Engineer: The target is a type II toxin-antitoxin system RelE/ParE family toxin from the Bacteroidota/Chlorobiota group: MEYYQEAWDFLMRVDEKTRAKIADNITKASCTLDPKLLKKLTGEVWEFRTLYNSKQYRMLAFWDKRDKEQTLVIATHGFVKKVGKVPQKEIDKTTNIMKEYFNNKK

The starting binder is a nanobody: DVQLVESGGGVVQPGGSLRLSCVASGYALKYLRVGWYRQAPGKEREKVAHIDFLGLIGYADSAKGRFTISRDESKNTVYLQMNSLRPEDTAAYYCRAREGIGSPDYWGQGTLVTVSS

Computed backbone of the complex, before any changes:
């Protein structure tokens, strides 16, 4: 898994117990298809999901599958979701980062 | 600012073991994605293993089941335990660290591992 700086900044802002729970749920999501942990939002954009201390943490990501031997998961940023849907601005942010990523990646 | 120093390389027989160390100064490794890379003569540098700031670990296929990456936060050190070594593991091994995509990369100077009879 790789992280954009904004994803790193988000993960450093949360406390250690929250960070550990997010990490645990990412690990579980790699082993099982559980929509409570990992869900597709649109086309290429996915969300890692963590419910902890009554807060809904989200980290948006996309996949780089161009290397047959190594699929990379690219985390773009994180936030605490309010009631309702993930805001479209967050999805658009990941989409724009993904476009730049593939345009600059060799 | 951030300096990485590898150690623990040497000459070992096939089937043997070595433990590499990457000691950092100027920054706490627990906040970084840290990886071991290797370069054999005439080959391109390749990733061997990584541990990130969430504690998530990944291995190259060539390392799975034989190598183990770990971190000791009290010593600001990342280890690579290499077991069941083969001649094709002969390479210079480098430690790499960064926060994330778009942050500076830090590399050590490397430590040499030779696996031969």

How does it sit?

Analyst: All structures and binding outcomes here are predictions, with no measured affinities behind them. Numbering runs sequentially along each chain, rather than by an antibody scheme.

The nanobody covers the toxin's N-terminus and nearby helices. In CDR1, Y31 lies on target M12 and hydrogen-bonds through its backbone to target W8, while R33 forms a salt bridge with target E2. In CDR2, D52 hydrogen-bonds to target Y3, and F53, L54 and L56 cover a largely hydrophobic patch. In CDR3, R98 also pairs with target E2, E99 hydrogen-bonds to target Q5, and I101 makes backbone hydrogen bonds with target Y3 and Q5.

Engineer: What happens with Y to L at position 31, F to Y at 53, G to D at 100 and S to D at 103?

Analyst: Predicted binding is far weaker, and no reliable pose emerges. Binder F53 sits among target Y3, W8, L11 and M12, where an added hydroxyl may be hard to bury, but any of the swaps could be responsible.

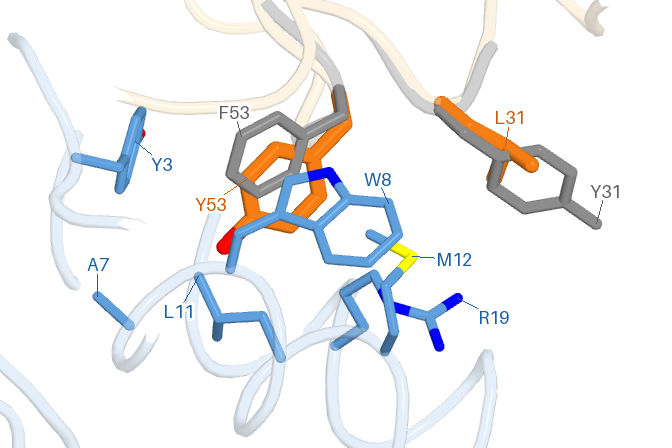
Swaps at 31 (Y to L) and 53 (F to Y), overlaid on the earlier pose near target W8 and M12, with old side chains gray, new ones orange and target residues blue. Only one of the repeated predictions is pictured each time, with dashes for its possible hydrogen bonds; some don't hold up in repeat predictions, and the text doesn't count them.

Engineer: And E to K at position 99 with G to Y at 100?

Analyst: This variant ranks better and becomes the working design. Glycine only grazes the toxin, whereas Y100 lies against target Y4, Q5 and W8 and hydrogen-bonds to Q5. K99 still touches target W8, though both it and I101 give up hydrogen bonds to Q5. The ring's added surface plausibly outweighs that loss.

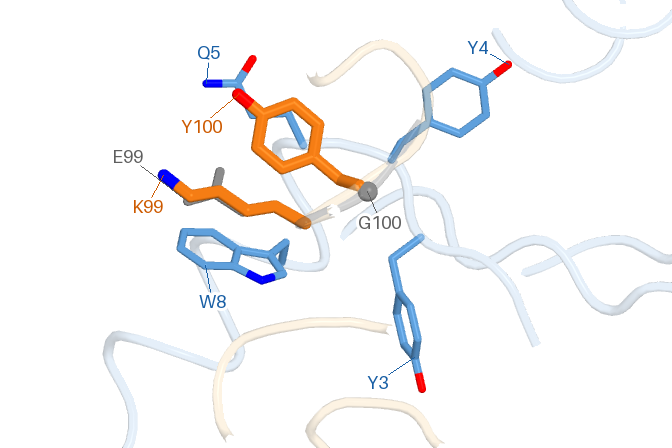
E to K at position 99 and G to Y at 100, beside target Y4, Q5 and W8.

Engineer: What about Y to L at position 31, R to Y at 98, K to E at 99 and Y to G at 100?

Analyst: The modelled interaction gets weaker. E99 and I101 regain their bonds to target Q5, but the ring at 100 is gone. L31 leaves target M12, the salt bridge from 98 to target E2 becomes a hydrogen bond, and binder D61 approaches the similarly charged target E69.

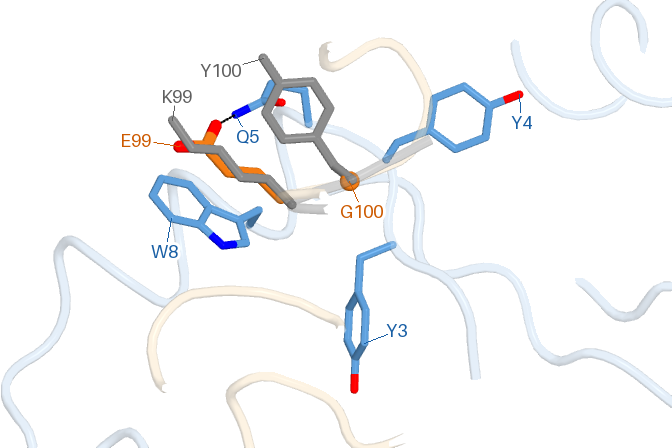
K to E at position 99 and Y to G at 100, near target Q5 and W8.

Engineer: Take D to Q at position 52 and I to N at 101.

Analyst: It ranks far worse, without a dependable pose. Both original residues grip target Y3, and I101 also rests on target E2 and Y4. Polar asparagine may replace that packing poorly, though the swaps are not separated.

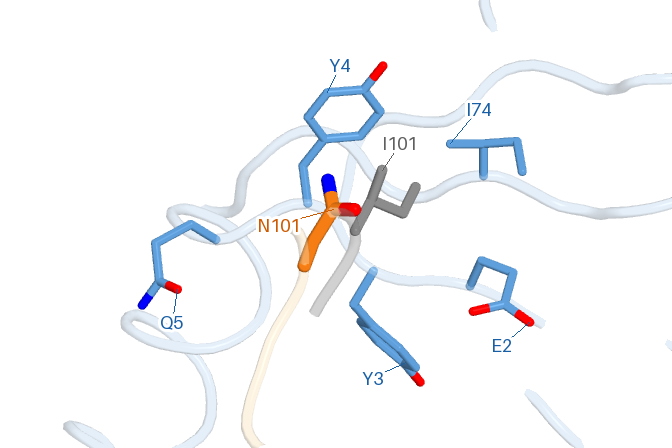
I to N at position 101, near target E2, Y3 and Y4.

Engineer: How about F to I at position 53, L to R at 54, L to F at 56 and Y to D at 100?

Analyst: Predicted binding is much weaker, and the placement is uncertain. Arginine puts positive charge where leucine meets target L11, R19 and A23, while aspartate replaces the ring beside target W8. Either could disrupt a hydrophobic contact.

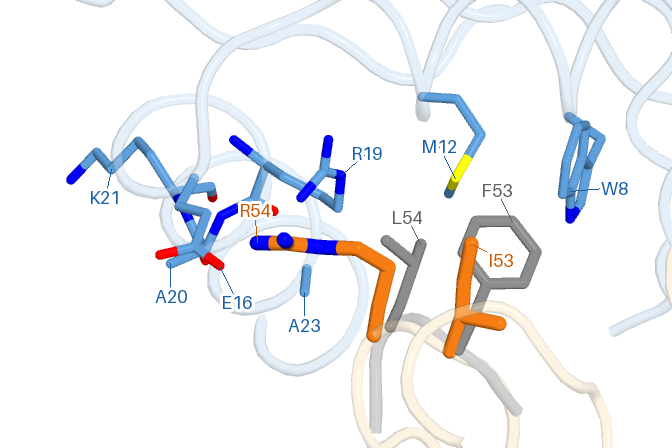
F to I at position 53 and L to R at 54, overlaid on the earlier pose near target W8 and R19.

Engineer: Suppose Y to L at position 31, L to I at 56, R to Y at 98 and K to E at 99.

Analyst: The ranking is about unchanged. I56 adds target M1 to its contact with I26, while L31 loses the backbone bond to target W8 and Y100 slips off target Y4. The same swaps at 31, 98 and 99 fare worse alongside G100, suggesting the ring matters, although position 56 differs too.

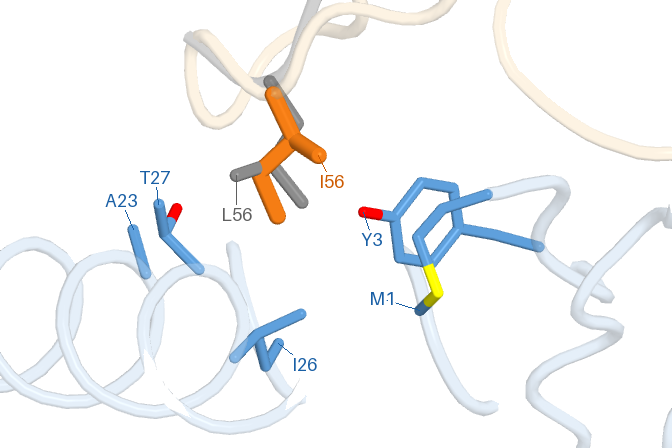
L to I at position 56, near target M1 and I26.

Engineer: And Y to I at position 31, F to V at 53, L to I at 56 and R to H at 98?

Analyst: The modelled interaction gets stronger, making this the working design. I31 keeps its backbone bond and now packs against target W8 as well as M12. V53 retains target Y3 and W8 but releases L11 and M12, I56 stays on target I26, and H98 hydrogen-bonds to target E2 in place of the salt bridge. Binder D52 also reaches the target's M1 backbone, and I101 reaches target I74. Smaller side chains may seat the loops better, but no swap earns individual credit.

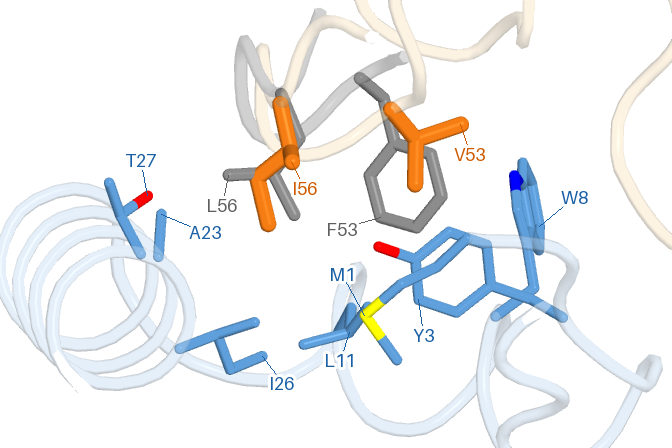
F to V at position 53 and L to I at 56, near target Y3, W8 and I26.

Engineer: What do A to D at position 28 and G to S at 58 do?

Analyst: Predicted binding holds level, so neither is kept. These CDR1 and CDR2 positions have no lasting hold on the toxin before or after.

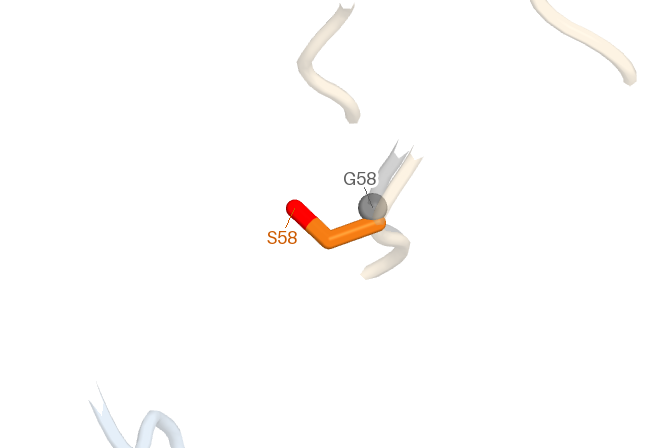
G to S at position 58, with no target residue close enough to show.

Engineer: And I to T at position 57 with G to S at 58?

Analyst: It ranks about the same, and the working design stays. T57 remains clear of the toxin. S58 gains a hydrogen bond to target Q70, perhaps worth little at an exposed edge where water competes.

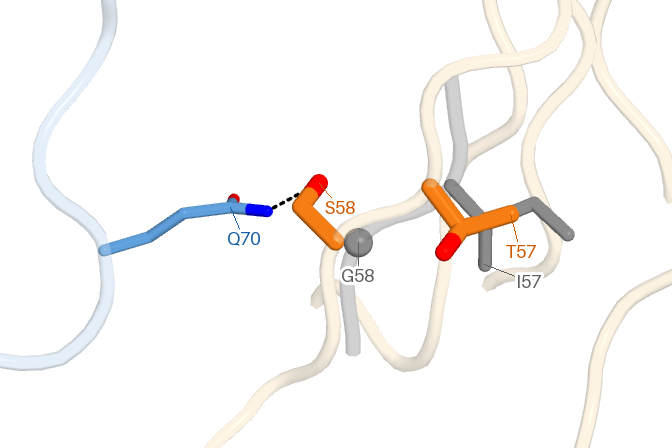
I to T at position 57 and G to S at 58, beside target Q70.

Engineer: What about R to D at position 33 and V to M at 53?

Analyst: Predicted binding is weaker. M53 reaches target L11 and M12, but D33 sets negative charge beside target E2, where arginine supplies a salt bridge. The hydrogen bonds from binder 33 and 52 to the target's M1 backbone also vanish. Charge reversal is the likelier cause.

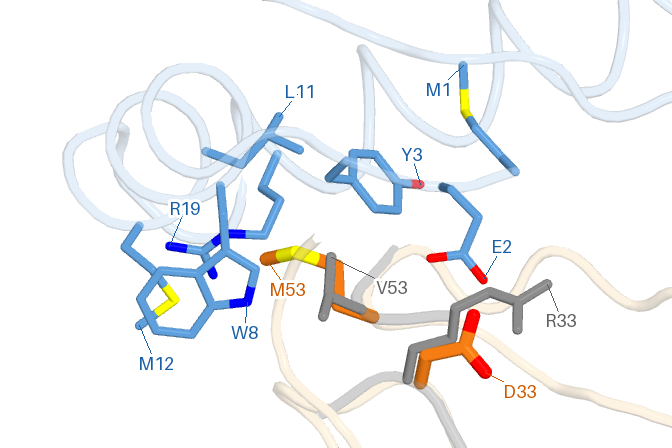
R to D at position 33 and V to M at 53, near target E2, L11 and M12.

Engineer: Consider R to Y at position 33, V to T at 53, L to Y at 54 and Y to F at 100.

Analyst: This ranks far worse, and the nanobody shifts. Y54 abandons leucine's patch for one including target I26, L38 and F48. Y33 scarcely reaches target E2, D52 loses target Y3, and I31 loses its bond to target W8. T53 hydrogen-bonds to target Y3 and F100 still meets W8, but the new contacts apparently cannot replace the old anchors.

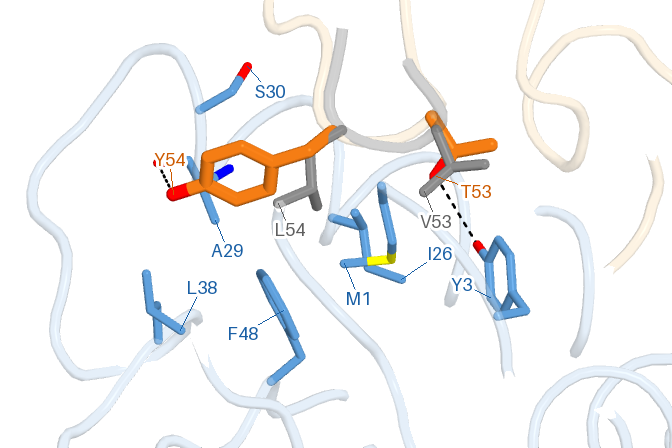
V to T at position 53 and L to Y at 54, with the old binder overlaid on the new pose near target Y3, I26 and F48.

Engineer: How do I to L at position 56, H to Y at 98, K to E at 99 and Y to G at 100 fare?

Analyst: The modelled interaction gets far weaker, with no trustworthy pose. Removing the ring from target Y4, Q5 and W8 is one suspect. Yet all these replacements occur together in an earlier variant that does dock, so the surrounding residues seem to matter.

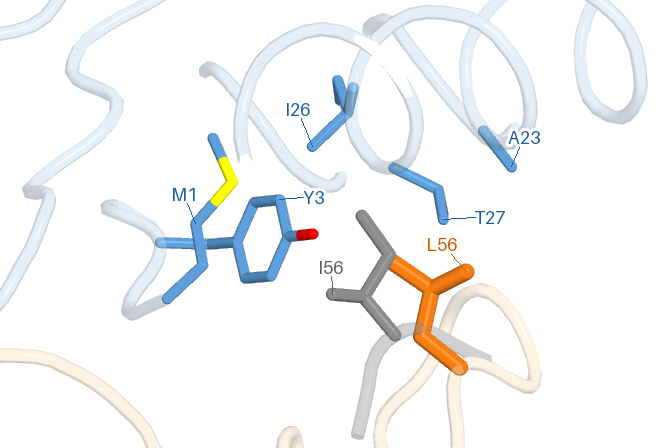
I to L at position 56, near target A23 and I26.

Engineer: And I to V at position 57, G to Y at 58, K to R at 99 and Y to G at 100?

Analyst: Predicted binding is far weaker. V57 stays clear, Y58 touches target Q70, and R99 keeps target W8. But G100 merely brushes target Y3, and D52 loses the target's M1 backbone. Every return to glycine at 100 accompanies a decline, though always with other swaps.

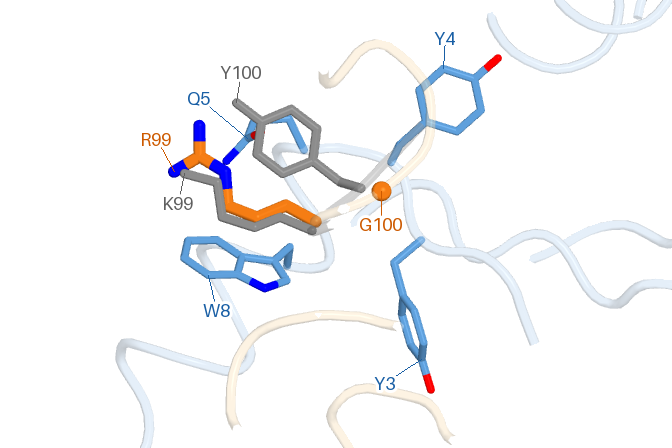
K to R at position 99 and Y to G at 100, near target Y3 and W8.

Engineer: What of I to T at position 31, L to M at 54, I to M at 56 and Y to W at 100?

Analyst: That variant ranks worse. M54 adds target I22, M56 adds target A23, and W100 keeps tyrosine's partners. However, T31 and V53 both stop packing against target W8, which may matter more than the methionines' extra reach.

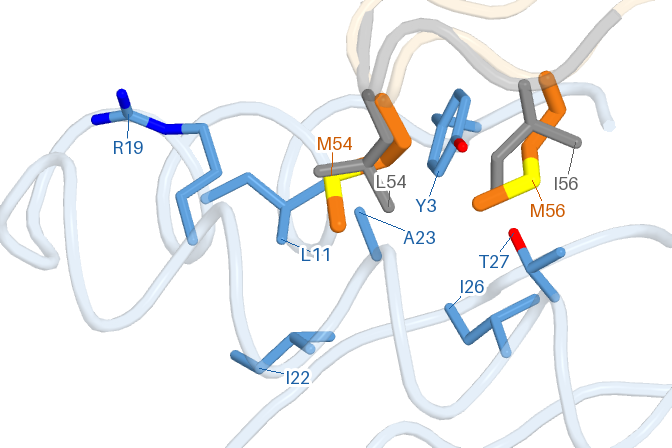
L to M at position 54 and I to M at 56, near target I22, A23 and I26.

Engineer: Take I to L at position 31, R to Y at 33, H to Y at 98 and D to E at 105.

Analyst: The modelled interaction gets weaker. Y98 preserves the hydrogen bond to target E2, and E105 stays off the interface. Y33 forfeits arginine's salt bridge and its bond to target M1, while L31 no longer packs against target W8. Both losses plausibly contribute.

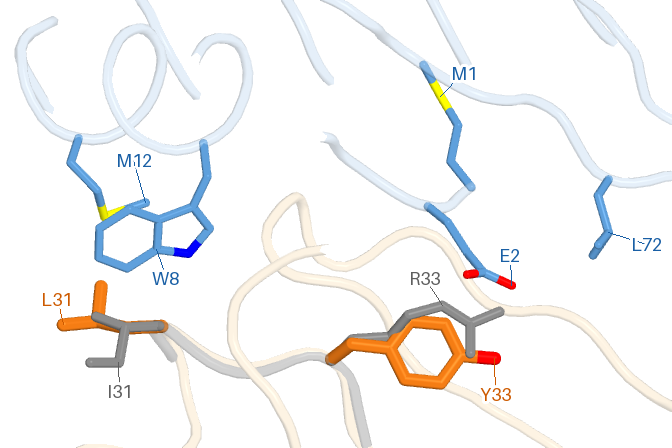
I to L at position 31 and R to Y at 33, near target E2, W8 and M12.

Engineer: How about I to F at position 31, D to G at 52, L to G at 54 and I to L at 101?

Analyst: It ranks much worse and finds no convincing pose. The glycines remove side chains that hold target Y3 and the adjoining helix, and probably loosen CDR2. The effects of F31 and L101 cannot be read separately.

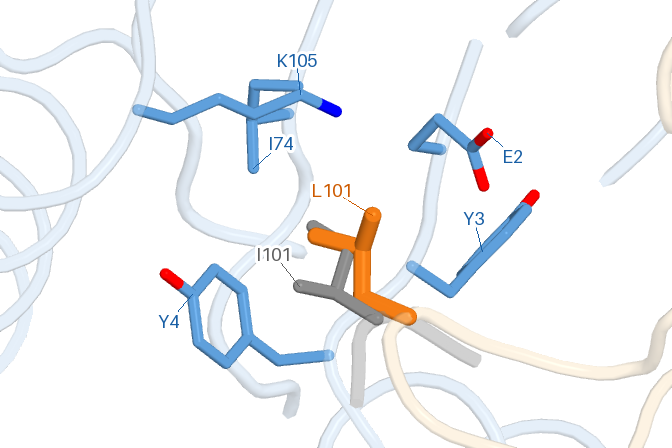
I to L at position 101, near target Y3, Y4 and I74.

Engineer: And R to K at position 33, D to E at 52, I to M at 56 and H to N at 98?

Analyst: Predicted binding is far weaker, despite the conserved charges. K33 keeps the salt bridge to target E2 but loses target M1, and M56 stays on target I26. The longer E52 holds target M1 but leaves Y3, as does V53, while N98 loses target E2. Side-chain length and shape appear to matter alongside charge.

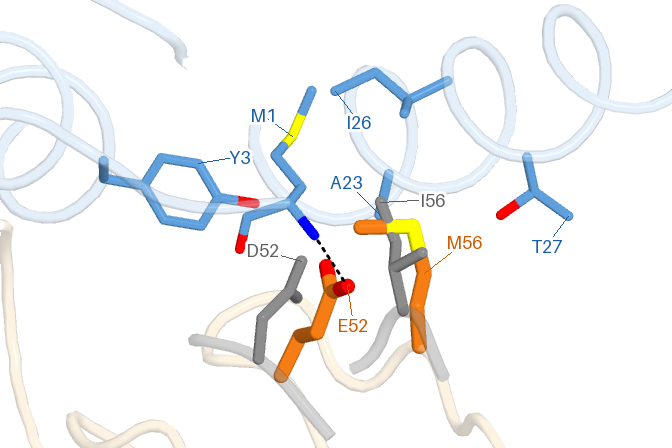
D to E at position 52 and I to M at 56, near target M1, Y3 and I26.

Engineer: What about L to A at position 32, I to T at 57, G to S at 58 and D to S at 105?

Analyst: This ranks better and is now the working design. None of these positions consistently touches the toxin before or after, so contacts do not explain it. The swaps at 57 and 58 make no difference as a pair, pointing to 32, 105 or the combination, perhaps through loop shape.

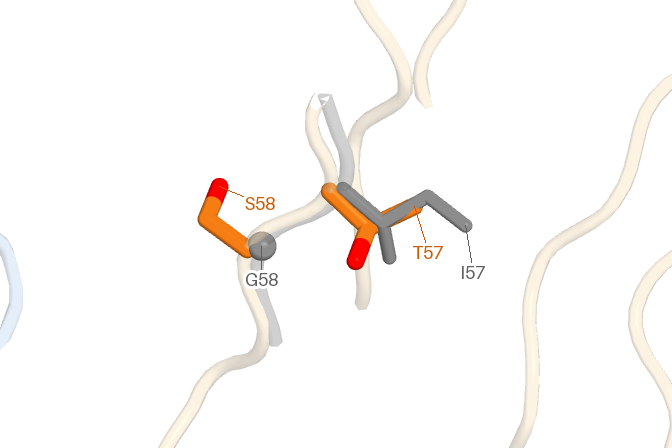
I to T at position 57 and G to S at 58, with no target residue near enough to draw.

Engineer: And V to I at position 53, I to D at 56, H to F at 98 and Y to F at 100?

Analyst: The modelled interaction gets weaker. I53 adds target L11, and F100 keeps tyrosine's packing. But charged D56 lets go of hydrophobic target I26, and F98 can only lean on target E2, having no side-chain donor for a hydrogen bond. Those losses are the likelier causes.

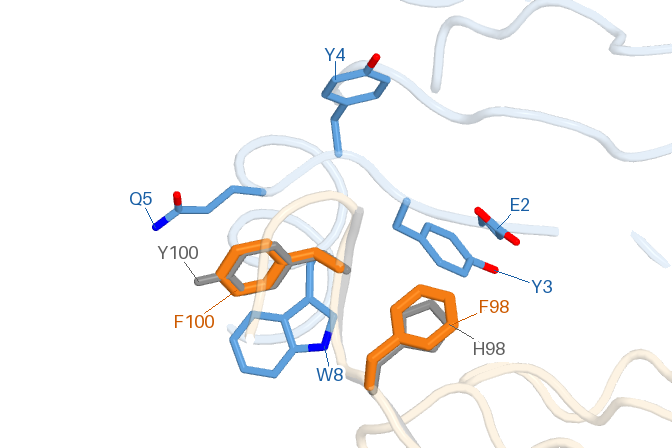
H to F at position 98 and Y to F at 100, near target E2, Y4 and W8.

Engineer: Which design comes out best overall?

Analyst: The working design, which ranks far better than the start and has a confidently predicted interface: DVQLVESGGGVVQPGGSLRLSCVASGYALKIARVGWYRQAPGKEREKVAHIDVLGITSYADSAKGRFTISRDESKNTVYLQMNSLRPEDTAAYYCRAHKYIGSPSYWGQGTLVTVSS

It carries I31, A32, V53, I56, T57, S58, H98, K99, Y100 and S105, and its framework K47 touches target Q70.

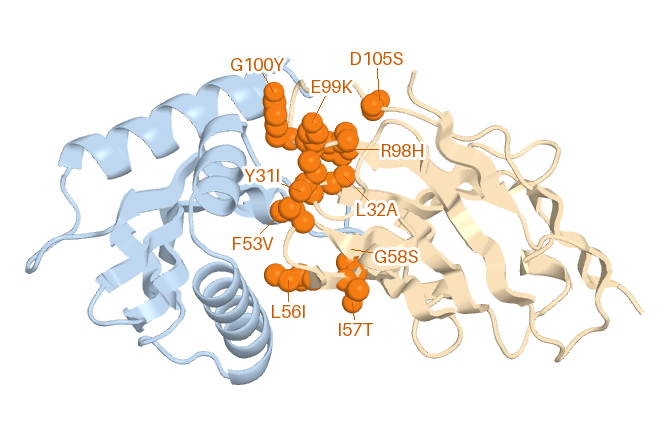
The final complex, with the target pale blue, the binder pale orange and side chains differing from the start as orange spheres.

Engineer: So what does this target want?

Analyst: The predictions favor a polar grip on the toxin's N-terminus, flanked by hydrophobic packing. On the binder, that means R33 pairing with target E2, a hydrogen-bond donor such as H98 nearby, and the short D52 bonding to target M1 and Y3. I101 lies along target E2 to Y4, bonding backbone to backbone with Y3.

Around target W8, they favor I31, V53 and a ring at 100, with tyrosine there and K99 alongside in the best design. L54 and I56 supply aliphatic cover for the helix bearing target A23 and I26.

Variants fare worse with negative charge at 33, charge at 54 or 56, a replacement for D52, or a return to glycine at 100. Since swaps always come in groups, these individual preferences remain inferences.